Mutating a minibinder against a bacterial elongation factor P C-terminal domain-containing protein

Target sequence: MGISLPKTVDLQVTDAPPALKSATVNSELKPATLETGLVVRVPSFIGVGDAVRVDTETGDYLSRAK

Starting binder, the first parent sequence: GKKLKKLYEELDDIEDEIEDLIEKRSSPEVVKKISQLRNLYITAEEKLERAINSGGDDDDEEEKEIEKLIKKIKKAKKEVKKLIS

Structure prediction before any mutation:
């Protein structure tokens, strides 16, 4: 094995419901489409153009990318 | 104000630690525990984001909740490390 896949990857959101950045933000996750075509559930404050860190094995959202 | 900065730094450290644990996933039990850590982290991240967006004023309750979540995360992290080792 020369190179293994990274455990996490930073990807940009290309399609998602509008980001909720107000004080009344819920803790509900919403579907977002990433630049690779992968659909990942993200917190409500994430929107199109944001970068997110994703677990490559599960396809789950981990955190905002810096 | 200044407490939000400290909490932000703690969450950054926790995120780094979660990434380290993800690299060491070895069993379904470990995967499940890491998912629980991630859910707690995401909740804390969202509360911190909300507090910052509100200007950081009069958010003692949010800061206390974030601190509680961080304590839960650290406890769960120790359990994951035991399962991995």
């Amino acid at each position: 094995m020369g190179i293994s896949l990274p455990k996490t990857v930073d990807l940009q959101v290309t399609d998602a419901p509008p980001a909720l950045k107000s004080a009344t933000v819920n803790s509900e996750l919403k579907p977002a489409t990433l630049e690779t075509g992968l659909v990942v559930r993200v917190p409500s404050f994430i929107g199109v153009g944001d970068a997110v860190r994703v677990d490559t094995e599960t396809g789950d959202y981990l955190s905002r990318a810096k | 104000g200044k407490k939000l900065k400290k909490l932000y730094e703690e969450l950054d450290d926790i995120e780094d630690e979660i990434e380290d644990l993800i690299e060491k996933r070895s069993s379904p039990e470990v995967v499940k525990k890491i998912s629980q850590l991630r859910n707690l982290y995401i909740t804390a991240e969202e509360k911190l984001e909300r507090a910052i967006n509100s200007g950081g004023d009069d958010d003692d309750e949010e800061e206390k909740e974030i601190e509680k979540l961080i304590k839960k995360i650290k406890k769960a992290k120790k359990e994951v490390k035991k399962l991995i080792s």

Nothing here is measured in a laboratory: all structures and effects on binding are computed predictions.

Do the binder mutations R38K, E45D and R50L weaken the interaction with the target? Yes, they are predicted to, so the parent sequence stays. All three lie in helix 2, but neither parent nor mutant can be placed reliably on the target, so contacts offer no explanation.

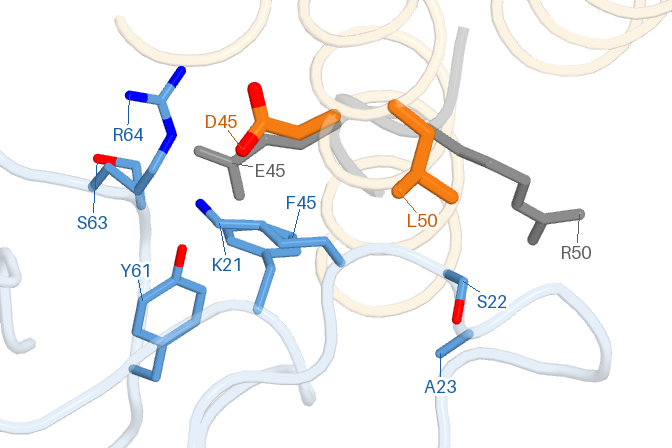
R50L and E45D, with old side chains in gray, new ones in orange, and target residues including A23, F45 and Y61 in blue. Only one of the repeated predictions is pictured each time, with dashes for its possible hydrogen bonds; the discussion ignores those that don't recur across predictions.

After E19I, Y41Q and S54N, how well does this binder bind? About as well as before, the model suggests, and the mutant is set aside. In helix 1, I19 grazes target T8 and L62. In helix 2, Q41 hydrogen-bonds to the backbone of target L62, while N54 finds no lasting partner.

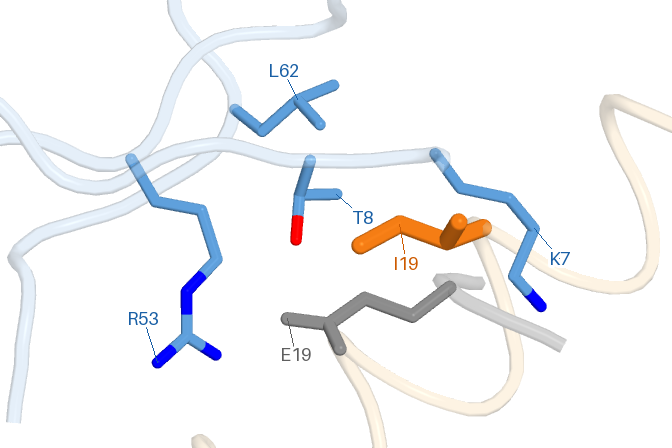
E19I with target K7, T8, R53 and L62.

Is the effect of S26N, S35R and R50A on affinity positive, negative or null? Positive in the prediction, and this mutant becomes the parent sequence. The binder now has a defined position, with two helix 2 residues engaged: R35 forms a salt bridge with target D60, and the small A50 rests against target A23. Loop residue N26 makes no lasting contact. No single mutation can take the credit.

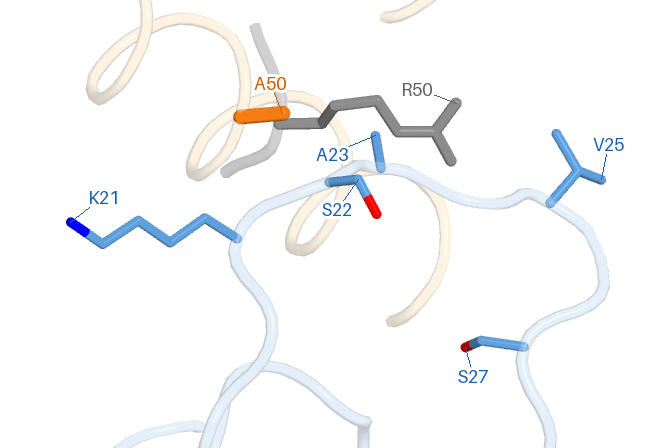
R50A with target S22, A23 and V25.

Does Y41R do anything to binding at all? Yes, it strengthens predicted binding and is kept. The tyrosine in helix 2 lies against target S63, whereas the arginine hydrogen-bonds to the backbone of target L62. A long, flexible donor may suit that strand better than a ring.

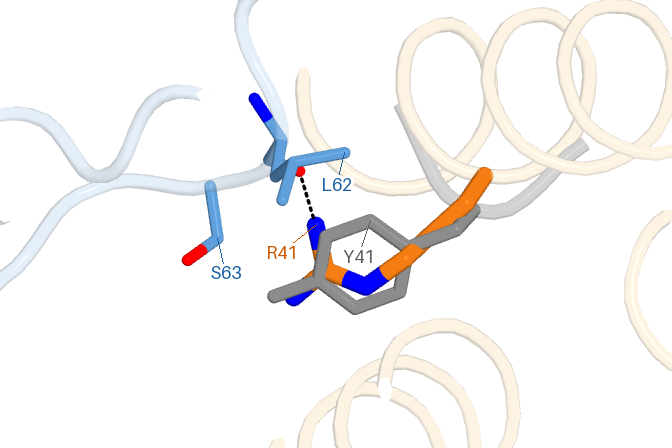
Y41R with target L62 and S63.

True or false: R38H makes this a weaker binder. True, it is predicted to be far weaker, and the mutation is dropped. Both side chains hydrogen-bond from helix 2 to the backbone of target Y61 and touch target L62, but histidine leans on Y61 instead of D60. That small shift hardly explains the loss, though a rigid ring may fit poorly here.

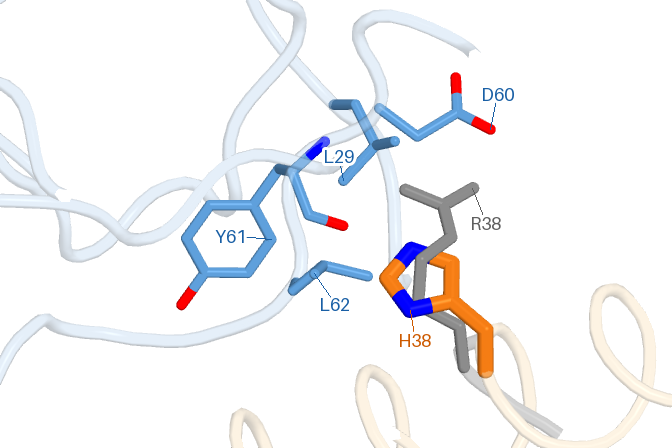
R38H with target D60, Y61 and L62.

Does E15M weaken the interaction? No, the modelled interaction is essentially unaffected, and the parent sequence keeps E15. This helix 1 position trades a salt bridge with target R53 for packing against target L62, still touching S63, while binder R41 loses its backbone hydrogen bond. The nonpolar contact may offset the polar losses.

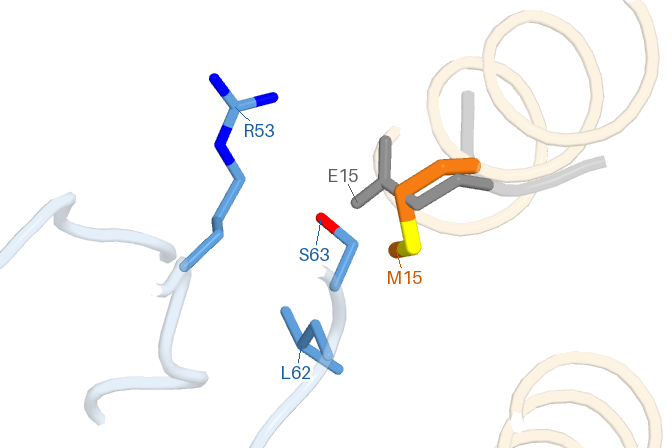
E15M with target R53, L62 and S63.

After I42V, E46I and K47R, how well does the binder bind? Better than before, by prediction, and all three helix 2 mutations enter the parent sequence. V42 keeps target Y61 but releases P43, I46 covers target S27 and P43 rather than P43 and F45, and R47 settles against target V25, which lysine only brushed. Binder E19 also gains a hydrogen bond to target T8, and binder E45 gains contact with target Y61. Isoleucine plausibly suits the nonpolar proline better than glutamate does, but its share is not isolated.

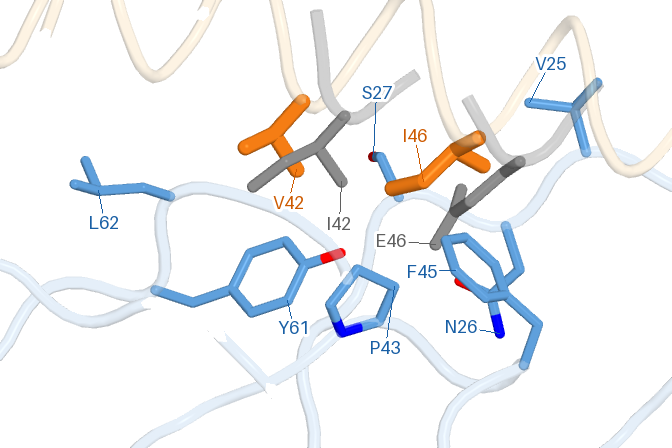
E46I and I42V with target S27, P43, F45 and Y61.

Is the effect of E19I, R38K and A50R on affinity positive, negative or null? The computed effect is negative, so none is kept. I19 still touches target T8 but gives up the hydrogen bond to it and the salt bridge with target R53. K38 adds a salt bridge with target D55 and a hydrogen bond to T58, and R50 exchanges packing for a hydrogen bond to the backbone of target V25. Binder R35 and N53 lose touch with target T58 and K21, respectively. New polar bonds do not guarantee a better design.

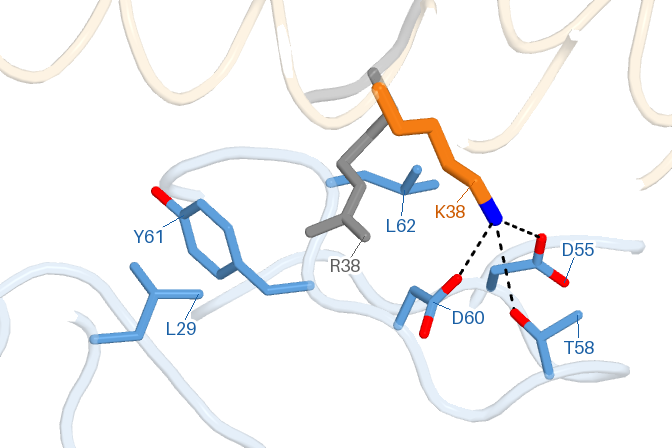
R38K with target D55, T58, D60 and L62.

True or false: I46F, E49R and A50K make this a weaker binder. True, predicted binding falls sharply, and the parent sequence stands. The old helix 2 residues cover target S27, P43, F45, A23 and V25, while the mutant has no dependable placement. Added bulk or positive charge could be responsible.

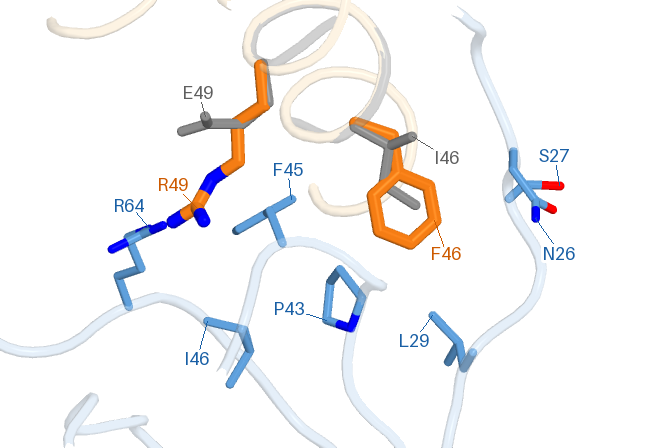
I46F and E49R, laid onto the parent's pose, with target S27, P43, F45 and R64.

Does E19I alone do anything to binding? Not really: it is neutral in the model and is not adopted. Glutamate's bonds to target T8 and R53 give way to glancing contacts, while binder E15 gains a hydrogen bond to target S63, which may compensate.

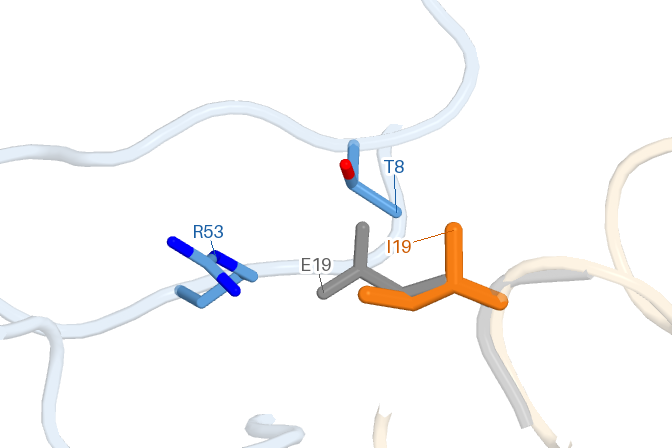
E19I with target T8 and R53.

Does E49R alone weaken the interaction? Yes, greatly, according to the prediction, so E49 stays. The glutamate lies against target F45, but the mutant sits differently on the target, with R49 pairing with target E57. Reversing the charge near target R64 may disfavor the original arrangement.

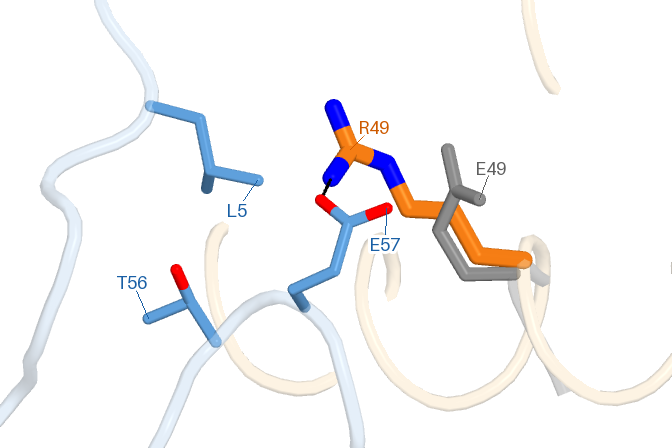
E49R, with the old binder laid onto the new pose, beside target L5, T56 and E57.

After A50R alone, how well does the binder bind? It is expected to bind about as well as before, and A50 remains. Packing against target A23 and V25 is replaced by a hydrogen bond to the V25 backbone, apparently an even trade. With E19I also neutral alone, suspicion for their earlier joint loss falls on R38K or on the combination.

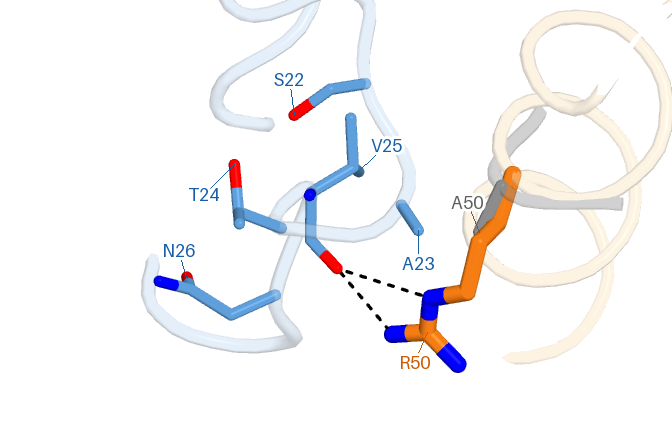
A50R with target A23, T24 and V25.

Is the effect of E45H on affinity positive, negative or null? Strongly negative in the model, and the mutation is discarded. Binder E45, in helix 2, lies against target F45 and Y61 and hydrogen-bonds to the latter. With histidine, no reliable binding arrangement emerges, suggesting that glutamate's reach and hydrogen bonding help anchor the helix.

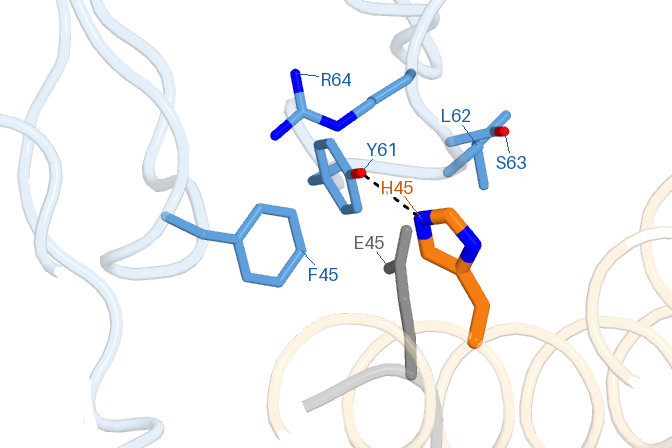
E45H with target F45, Y61 and R64.

Does R38N do anything to binding at all? Yes, it strengthens computed binding and joins the parent sequence. Asparagine gives up arginine's salt bridge with target D60, keeps contact with target L62 and hydrogen-bonds to the backbone of target Y61. Histidine makes that bond too and fares badly, so the advantage may lie in how the compact amide fits against the strand.

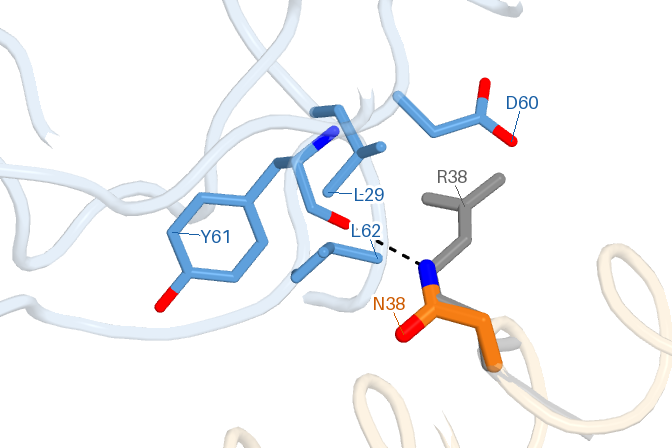
R38N with target D60, Y61 and L62.

True or false: T43Q, N53R and K78E make this a weaker binder. False; predicted binding barely shifts, and the parent sequence is unchanged. In helix 2, Q43 skims target S27, while binder R53 loses asparagine's hydrogen bond to the backbone of target S22 and adds contact with A23. It also brings positive charge near target K21 and R64, perhaps cancelling any packing gain. Position 78, in helix 3, has no steady partner either way.

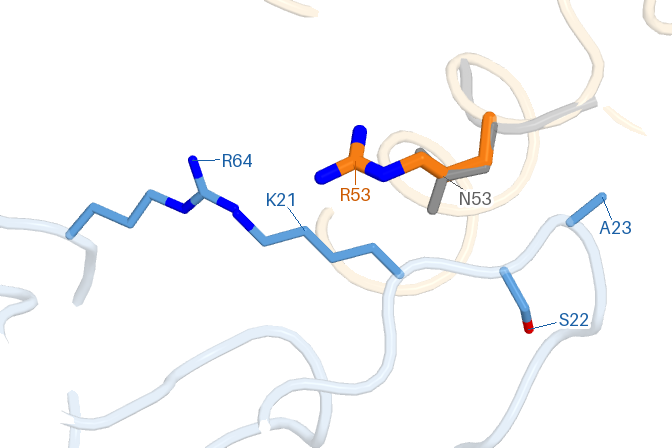
N53R with target K21, S22, A23 and R64.

Does T43Q alone weaken the interaction? No, the predicted interaction is much the same, and T43 stays. Threonine makes no lasting contact, and the longer glutamine only just reaches target S27, seemingly too lightly to matter.

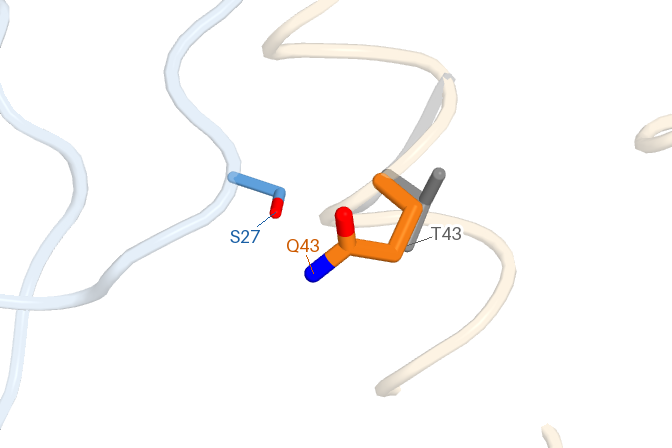
T43Q with target S27.

After K5R, D12E and V80I, how well does the binder bind? Probably as well as before, in the model, and the mutations are not carried forward. All are conservative changes, in helices 1 and 3. Binder D12 only brushes target K66, and none of the new residues engages the target steadily.

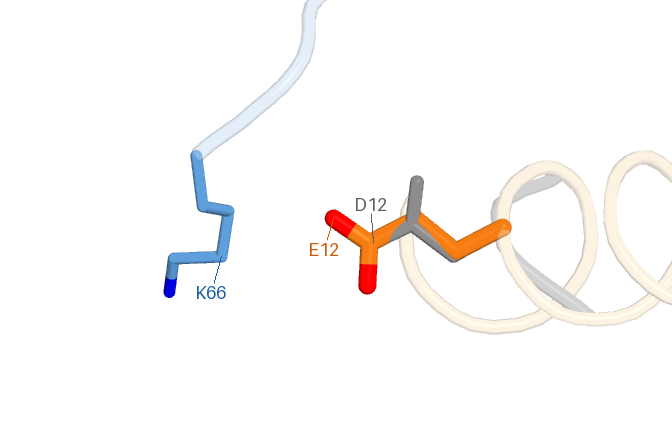
D12E with target K66.

The best design carries S26N, S35R, R38N, Y41R, I42V, E46I, K47R and R50A. Its interface is confidently modelled, and it is predicted to bind far better than the start.

Final sequence: GKKLKKLYEELDDIEDEIEDLIEKRNSPEVVKKIRQLNNLRVTAEIRLEAAINSGGDDDDEEEKEIEKLIKKIKKAKKEVKKLIS

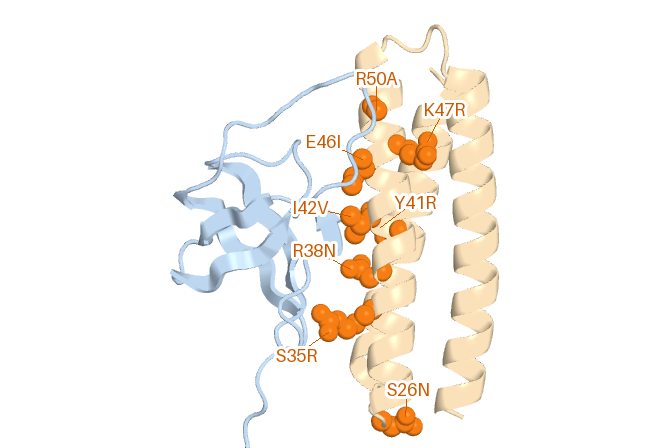
The final complex, with the target in pale blue, the binder in pale orange and side chains that differ from the start as orange spheres.

The predictions favor an interface carried by binder helix 2, with hydrogen bonds to the backbone of target Y61 and L62 from a compact amide at 38 and an arginine at 41. They favor glutamate at binder 45 and 49, both against target F45, the first bonding to target Y61 and the second pairing with target R64. With support only from grouped mutations, they also favor a positive residue at binder 35 facing target D60, aliphatic side chains at 42 and 46 over target Y61 and P43, and arginine at 47 against target V25.

Binder positions 15, 19, 43 and 50 are more forgiving, each accepting a quite different side chain. What the predictions advise against is histidine at binder 38 or 45 and a charge reversal to arginine at 49.